# An antibody Fv against UPF0102 protein A4V03_14130

The target was UPF0102 protein A4V03_14130, from Bacteroidota.

Target sequence: MAEHNDLGKSGENAAVAYLEQKGYLIRDRNWRKGHFELDIVAAKDNELVVVEVKTRSDTLFAAPEDAVDLPKIRRTVRAADAYIKLFQIDNPVRFDIITVVGNDGNFKVEHIEEAFYPPLY

Starting Fv, with its heavy chain (HC) and light chain (LC) each numbered sequentially: VH: QVQLVQSGAEVKKPGASVKVSCKASGYNVEASYMNWMRQAPGQGLEWMGWIFFLFDYPKYADKFQGRVTFTLDTSISTAYMELSRLRSDDTAVYYCARHHILRGRALDYWGQGTLVTVSS VL: DVVMTQSPLSLPVTLGQPASISCRSSQSLLLSSGSNALHWYLQKPGQSPQLLIYKASTRFSGVPDRFSGSGSGTDFTLKISRVEAEDVGVYYCMQSKHFPYTFGQGTKLEIK

This is the structural model for those sequences.
Amino acid sequence: MAEHNDLGKSGENAAVAYLEQKGYLIRDRNWRKGHFELDIVAAKDNELVVVEVKTRSDTLFAAPEDAVDLPKIRRTVRAADAYIKLFQIDNPVRFDIITVVGNDGNFKVEHIEEAFYPPLY
Amino acid sequence: QVQLVQSGAEVKKPGASVKVSCKASGYNVEASYMNWMRQAPGQGLEWMGWIFFLFDYPKYADKFQGRVTFTLDTSISTAYMELSRLRSDDTAVYYCARHHILRGRALDYWGQGTLVTVSS
Amino acid sequence: DVVMTQSPLSLPVTLGQPASISCRSSQSLLLSSGSNALHWYLQKPGQSPQLLIYKASTRFSGVPDRFSGSGSGTDFTLKISRVEAEDVGVYYCMQSKHFPYTFGQGTKLEIK
């Protein structure tokens, strides 16, 4: 129980460290407002970058489809829209996925830039 | 076990429209894009655009804007490409190919192709 | 549109010998992750294209290890260490960083 929560937190820390090392500015982590939640909101090259973090303890996997939480993607798009309006973001917005596989700071990080293009309003 | 199965060959006259289907199986289509390409006889590949299943959201290459429409029937995991106002230089094999949002934009699985012949 | 230029366009090769195909992009395909949005496909005679290499250097599942990809930015290379009869076909590079996605002209590999 506590190990699973620690793994998710450790995976998010690894994703943040990766992004900072690549020159991203971290605006928010675990942003919440009402029902809206965003894992990481970052900025780089005049873009707002919404990042979903997927952490797993094992490198052996089924198809990529098994790792995708489609209801979460829909919620993330709605939460990003709320964030954009709240902070009056004029910049282009990009949606990335970072996968983190492993444990105990022995994480393999994969960054999928612009994983999808949602219709934003 | 991913499969993309396209509808059969078609012969059309100039000015007509054609609708090609691409039925997906072996994966959950909602986290993926269906891309459409064409290849004229003896020539290279040309990307026409994609549609994202999750949001029913198409993007078209400018060259085809106004003549092509991508649609989905998610209930049967099928994408459609309709090309209107056909002309002889639209004669080509039309391909669907997918990319998954977790695999970048590489077209990892392709349909078998659909020959569309436009002749007077 | 990003122009993808392949060289050579025709590549006759003796069985068992190496082959090399160049692909040059008119714009950089380098992503901030360090990956390149450049992919290689083989279209065998009478077949649809099949993915060989993605992100410039990663072999797709089931692709023999005699195929390798390299390069970054604007210059990319596909190599076949020892050409086999089943490698006959047309090789295409494709960029997926900039809309519209674009393909190279193709390189036709033949056994001489």
């Amino acid at each position: 129980m506590a190990e699973h929560n620690d793994l998710g937190k450790s995976g998010e820390n690894a994703a943040v460290a990766y992004l900072e090392q690549k020159g991203y500015l971290i605006r928010d982590r675990n942003w919440r407002k009402g029902h809206f939640e965003l894992d990481i909101v970052a900025a780089k090259d005049n873009e707002l970058v919404v990042v979903e973090v997927k952490t797993r303890s094992d490198t052996l996997f089924a198809a990529p489809e098994d790792a995708v939480d489609l209801p979460k993607i829909r919620r993330t798009v709605r939460a990003a829209d709320a964030y954009i309006k709240l902070f009056q973001i004029d910049n282009p917005v990009r949606f990335d996925i970072i996968t983190v596989v492993g444990n105990d700071g022995n994480f393999k990080v994969e960054h999928i830039e612009e994983a999808f293009y949602p219709p934003l309003y | 076990q991913v499969q993309l199965v396209q509808s059969g060959a078609e012969v059309k006259k100039p000015g007509a429209s054609v609708k090609v289907s691409c039925k997906a199986s072996g994966y959950n289509v909602e986290a993926s894009y269906m891309n459409w390409m064409r290849q004229a006889p003896g020539q290279g590949l040309e990307w026409m655009g994609w549609i994202f299943f999750l949001f029913d959201y198409p993007k078209y290459a400018d060259k085809f804007q106004g003549r092509v429409t991508f649609t989905l029937d998610t209930s049967i995991s099928t994408a459609y490409m309709e090309l209107s106002r056909l002309r002889s230089d639209d004669t080509a094999v039309y391909y669907c190919a997918r990319h998954h949002i977790l695999r970048g934009r590489a077209l990892d699985y392709w349909g078998q192709g659909t020959l569309v012949t436009v002749s007077s | 549109d990003v122009v993808m230029t392949q060289s050579p366009l025709s590549l006759p090769v003796t069985l068992g010998q190496p082959a090399s195909i160049s692909c040059r992009s008119s714009q950089s395909l380098l992503l901030s992750s360090g990956s390149n949005a450049l992919h290689w496909y083989l279209q065998k005679p009478g077949q649809s294209p099949q993915l060989l290499i993605y992100k410039a250097s990663t072999r797709f599942s089931g692709v023999p290890d005699r195929f390798s990809g390299s390069g970054s930015g604007t210059d990319f290379t596909l190599k076949i260490s020892r050409v086999e009869a089943e490698d006959v076909g047309v090789y295409y590079c494709m960029q997926s960083k900039h809309f519209p996605y674009t393909f190279g002209q193709g390189t036709k590999l033949e056994i001489k």

Every structure and binding outcome here was predicted by computation, and none was measured.

## The HC CDR3 loop

The first design paired HC Y27Q with HC R105I. Predicted affinity stayed about the same, so the starting Fv remained our reference, the best design so far. HC Arg105 had made a salt bridge and a backbone hydrogen bond to target Glu114, and had hydrogen-bonded to target Tyr117. Isoleucine kept none of this. HC Gln27 just grazed target Glu65, where the tyrosine had made no lasting contact. The contacts did not explain why so much could be given up at so little cost.

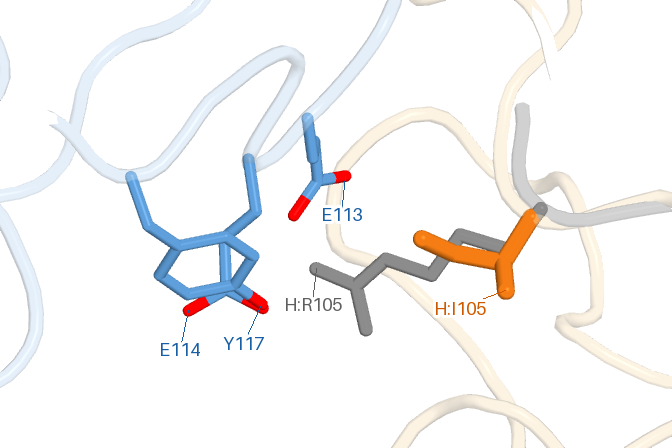
HC R105I beside target Glu113, Glu114 and Tyr117, with the old side chain in gray, the new one in orange and the target's residues in blue. The close-ups each come from a single predicted structure, whose polar contacts are dashed; a bond that most other predictions lack is treated as absent in the text.

The next design moved one residue along, to HC G104H. Relative to the reference, this strengthened the predicted association, and it was carried forward. Glycine had made no steady contact, whereas histidine hydrogen-bonded to target Glu110 and rested against both that residue and Ile112. A polar ring plausibly suited a spot where a carboxylate lay beside a hydrocarbon side chain. The gain came even though HC Arg105 and LC Phe99 let go of target Tyr117.

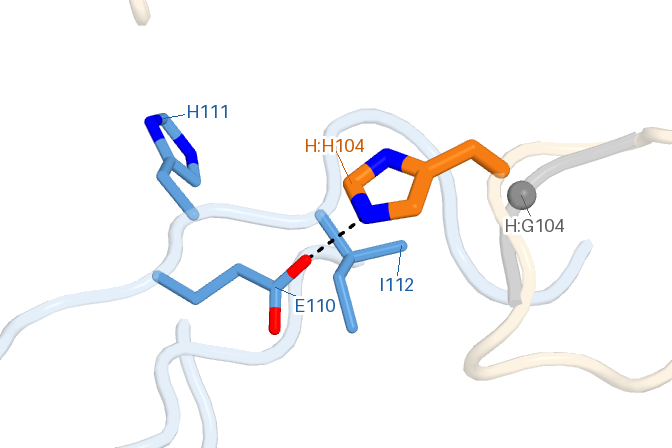
HC G104H beside target Glu110, His111 and Ile112.

On that new reference came HC H100K together with HC I101L. The variant was predicted to be strongly affinity-lowering, and it was dropped. HC His100 had leaned on target Glu65, while HC Ile101 had nestled among target Val68, Ile97, Ala115 and Phe116. Afterwards, the Fv could not be placed on the target with confidence. Leucine's different branching may have fitted that hydrophobic patch poorly, or lysine may have unsettled the loop; the pairing left us unable to tell.

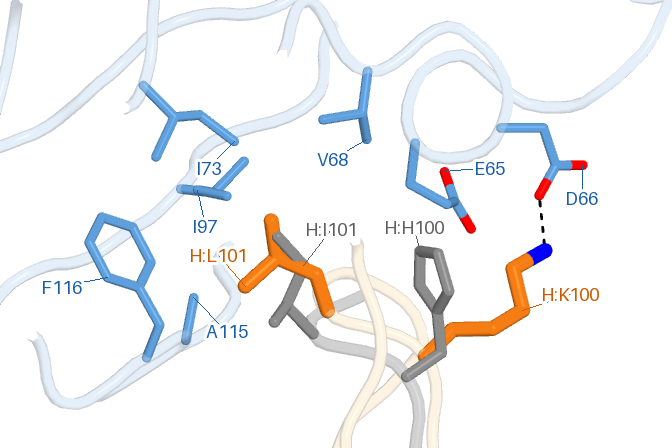
HC H100K and HC I101L with target residues including Glu65, Val68, Ile97, Ala115 and Phe116.

## The CDR1 loops of both chains

Then came HC A31G with LC S35D. The affinity prediction was an improvement over the reference, and both replacements were kept. HC Ala31 had brushed target Val68 and Leu70, and glycine brushed only Leu70. LC position 35 had no stable contact before or after. Elsewhere, however, HC Glu30 gained a salt bridge to target Arg74, and HC His100 settled against target Val68. This suggested an indirect effect on how the loops sat, though neither replacement could take the credit alone.

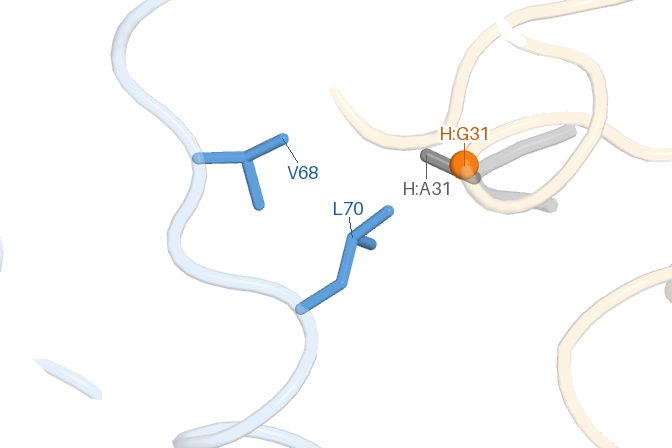
HC A31G near target Val68 and Leu70.

The following design combined HC I101Q and LC S32Q. Binding, as far as prediction could tell, was greatly reduced, and the reference stood. HC Ile101 had lain against target Ile97, Ala115 and Phe116, and LC Ser32 had hydrogen-bonded to target Tyr24 and Glu113. No reliable model of the new complex emerged. Either change could have done the damage, since one put a polar amide at a hydrophobic site and the other lengthened a compact hydrogen-bonding residue.

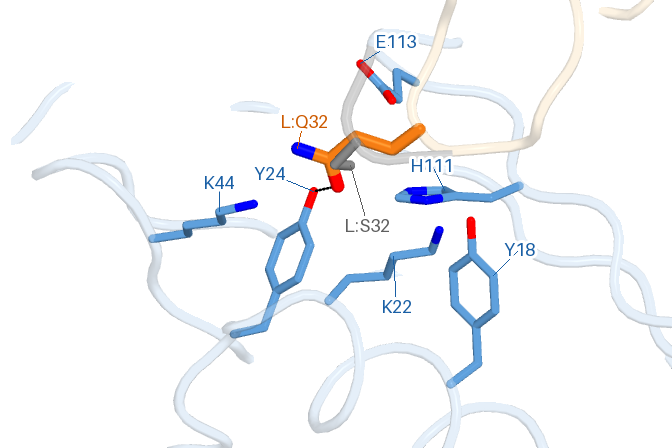
LC S32Q with target residues including Lys22, Tyr24 and Glu113.

Next door, LC S33T was tried alone. Predicted affinity went down, and serine stayed. The backbone of LC Ser33 had hydrogen-bonded to target Glu113; threonine lost that bond and pressed against target His111 instead. LC Ser32 also lost its hydrogen bond to target Tyr24, while HC Ile101 and HC Arg105 lost packing with target Ala115 and Glu114, respectively. The added methyl group may have been enough to nudge a closely fitted loop.

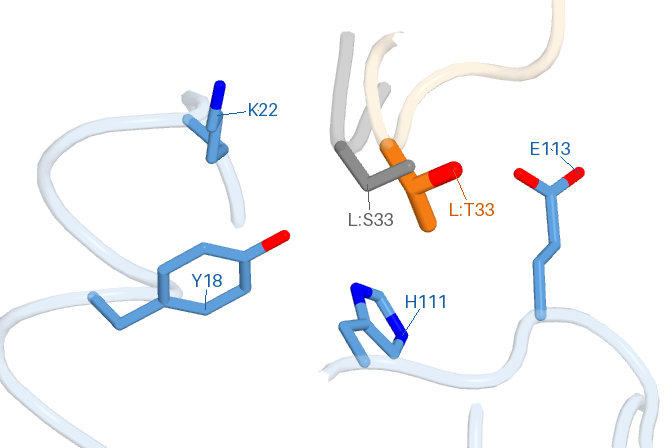
LC S33T near target Tyr18, Lys22, His111 and Glu113.

## HC CDR3 and the target's glutamates

Back in the heavy chain, the next replacement was HC R105N. It greatly weakened the modelled association relative to the reference and was discarded. Arginine had lain along target Glu114, pairing with its charge and hydrogen-bonding to its backbone. The shorter, neutral asparagine found no lasting partner. HC Tyr33 gained contact with target Tyr117, while HC Phe55 lost contact with target Arg74. Lost reach was a tempting explanation, but remember that isoleucine had shed the Glu114 contacts with little effect. That earlier design included HC Y27Q and had a different parent, so the cost may have depended on the surrounding sequence.

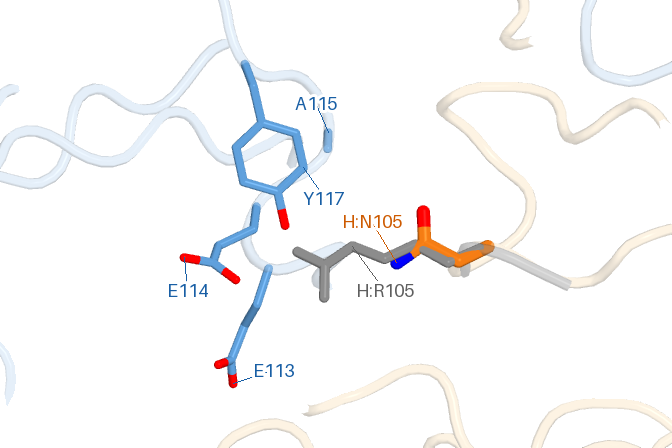
HC R105N beside target Glu113, Glu114, Ala115 and Tyr117.

Another design joined HC R98H to HC H104E. This variant was computed to be sharply affinity-lowering, and neither replacement was kept. Histidine at HC 98 gave up arginine's salt bridge to target Glu65. Glutamate at HC 104 still touched target Ile112 but no longer engaged Glu110, which would be expected to repel it. The salt bridge from HC Glu30 to target Arg74 disappeared too. Poorer charge matching was a likely cause, although the share of each replacement remained unknown.

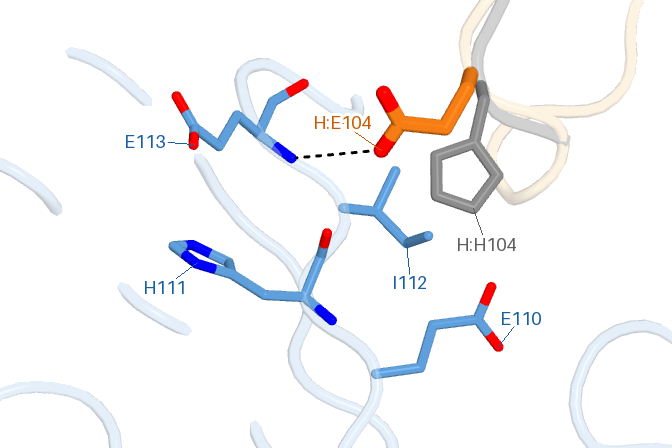
HC H104E beside target Glu110, His111, Ile112 and Glu113.

## The HC CDR2 loop

That brought us to HC L54M. The affinity prediction showed no real departure from the reference, so leucine was retained. Both side chains lay against target Leu70, Ile73 and Arg74 along a helix. The methionine variant added a backbone hydrogen bond to target Arg74 and a contact between HC Glu30 and target Leu70, but HC Phe55 drew away from target Ile73 and Arg74. It looked like an even trade on a surface that accepted either hydrophobic residue.

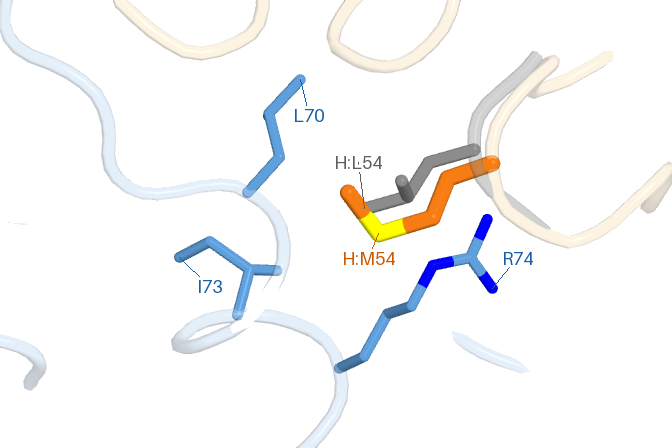
HC L54M beside target Leu70, Ile73 and Arg74.

In the same loop came HC Y57F. Binding, on the prediction at least, was essentially unchanged, and the reference kept its tyrosine. That ring had rested on target Pro118 and Pro119. Phenylalanine did likewise and also reached target Tyr117, while HC Arg105 lost its packing against target Glu114. Aromatic rings sit well against prolines, and the hydroxyl appeared to add little.

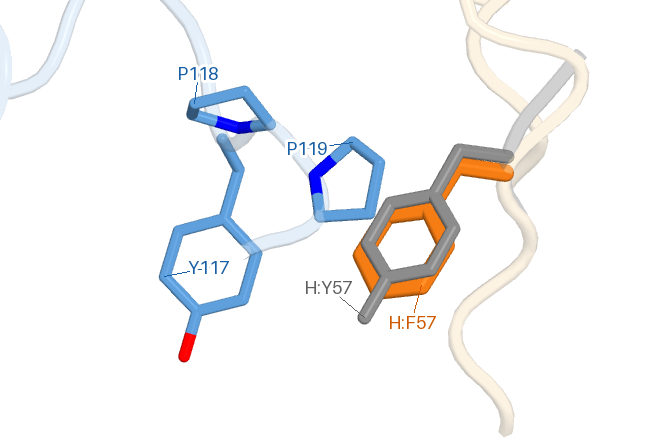
HC Y57F beside target Tyr117, Pro118 and Pro119.

## The target loops bearing Glu65 and Glu114

The next design carried HC G31K. Predicted affinity fell, and glycine remained. Where glycine had only skimmed target Leu70, lysine stretched across Glu65, Val68 and Leu70, hydrogen-bonding to the target backbone at Glu65 and Val68. But HC Arg98 lost its salt bridge to target Glu65, HC His100 left target Val68, and HC Ile101 left target Ile97. The long side chain seemed to win its own contacts at the expense of more useful ones made by HC CDR3.

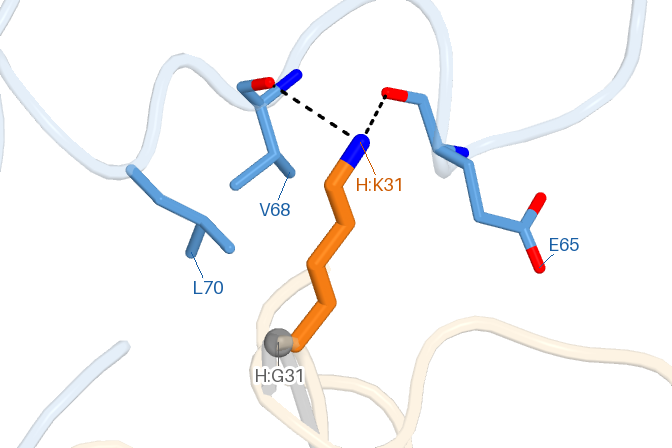
HC G31K beside target Glu65, Val68 and Leu70.

HC R105Y followed. Compared with the reference, it made the predicted association far weaker, and it was set aside. Tyrosine preserved both the packing against target Glu114 and the hydrogen bond to its backbone, and it also touched target Tyr117, but it could not form the salt bridge. Meanwhile, HC His104 lost its hydrogen bond to target Glu110, and HC Tyr33 lost contact with target Phe116. The rigid ring may have disturbed its neighbours in this version of the loop.

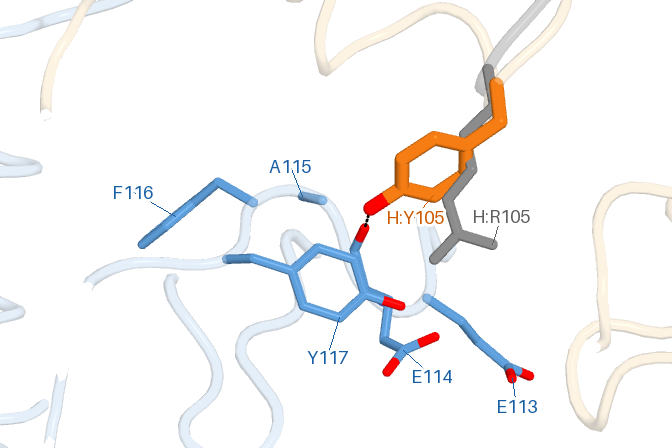
HC R105Y beside the target stretch from Glu113 to Tyr117.

## The CDR3 loops of both chains

Over in the light chain, the next replacement was LC S96A. The variant was predicted to be affinity-enhancing and became the reference. Neither serine nor alanine made steady contact with the target. In fact, HC Leu102 lost contact with target Ile112, and HC Arg105 lost its packing and salt bridge with target Glu114. The contacts did not account for the gain, but they gave us another reason to doubt that this salt bridge was essential.

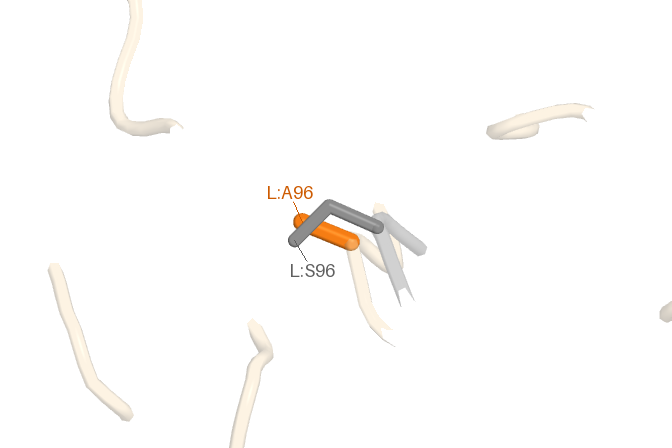
LC S96A, with no target residue close enough to be drawn.

From there, a design introduced HC D108P. The affinity prediction was a decline from the reference, so aspartate stayed. HC Asp108 had sat near the like charge of target Glu65, and proline removed that apparent repulsion without making a stable contact of its own. Any relief may have been outweighed by proline's restriction of the backbone at the base of the loop.

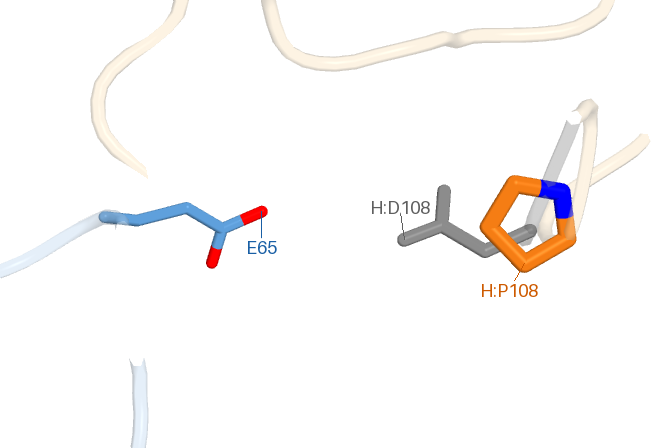
HC D108P near target Glu65.

Then HC H104G restored the starting residue at that position. Binding, again as a prediction, was reduced, and histidine was retained. Its hydrogen bond to target Glu110 and its close fit against Glu110 and Ile112 gave way to a glancing touch on Ile112. This mirrored the earlier HC G104H result and supported a direct contribution from the histidine side chain.

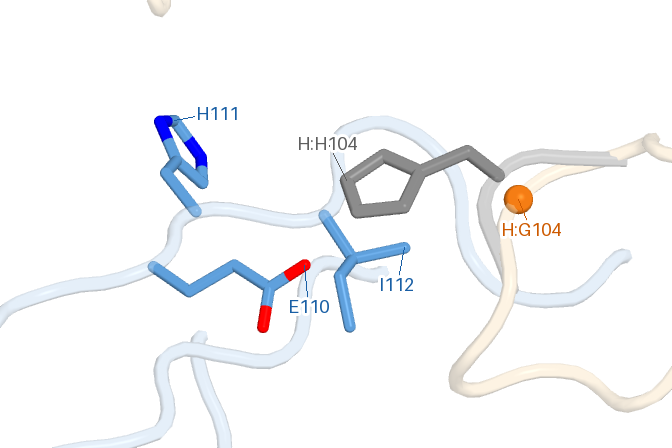
HC H104G beside target Glu110, His111 and Ile112.

## The interface as a whole

The best design overall carried HC A31G, HC G104H, LC S35D and LC S96A. It was predicted to bind far better than the starting Fv, with a confidently modelled interface.

Its sequence: VH: QVQLVQSGAEVKKPGASVKVSCKASGYNVEGSYMNWMRQAPGQGLEWMGWIFFLFDYPKYADKFQGRVTFTLDTSISTAYMELSRLRSDDTAVYYCARHHILRHRALDYWGQGTLVTVSS VL: DVVMTQSPLSLPVTLGQPASISCRSSQSLLLSSGDNALHWYLQKPGQSPQLLIYKASTRFSGVPDRFSGSGSGTDFTLKISRVEAEDVGVYYCMQAKHFPYTFGQGTKLEIK

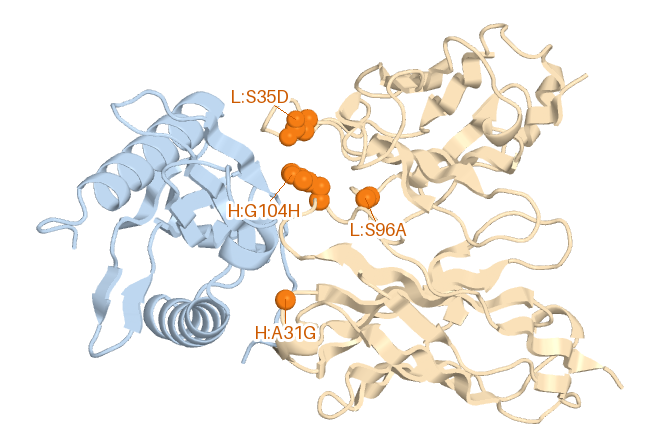
The whole final complex, with the target in pale blue, the Fv in pale orange and the side chains that differ from the start as orange spheres.

So what did this target want from a binder? The predictions most clearly favored histidine at HC 104, against target Glu110 and Ile112. Once it was present, they preferred arginine at HC 105 to asparagine or tyrosine; in the best design, that arginine bonded to the target backbone at Glu113 and Glu114. The favored model also placed hydrophobic HC Ile101 and HC Leu102 around target Ile97, and paired HC Arg98 with target Glu65, HC Glu30 with target Arg74, and LC Lys55 with target Glu110, though none of these was tested alone.

In HC CDR2, the predictions accepted leucine or methionine at 54 against the target helix, and tyrosine or phenylalanine at 57 against the target prolines. They favored small residues at HC 31 and LC 33, and alanine over serine at LC 96, while LC Ser32 supplied hydrogen bonds to target Tyr24 and Glu113. They argued against lysine at HC 31, threonine at LC 33 and proline at HC 108, and against the paired replacements that disturbed HC Ile101 or spoiled the charge match with the target's glutamates.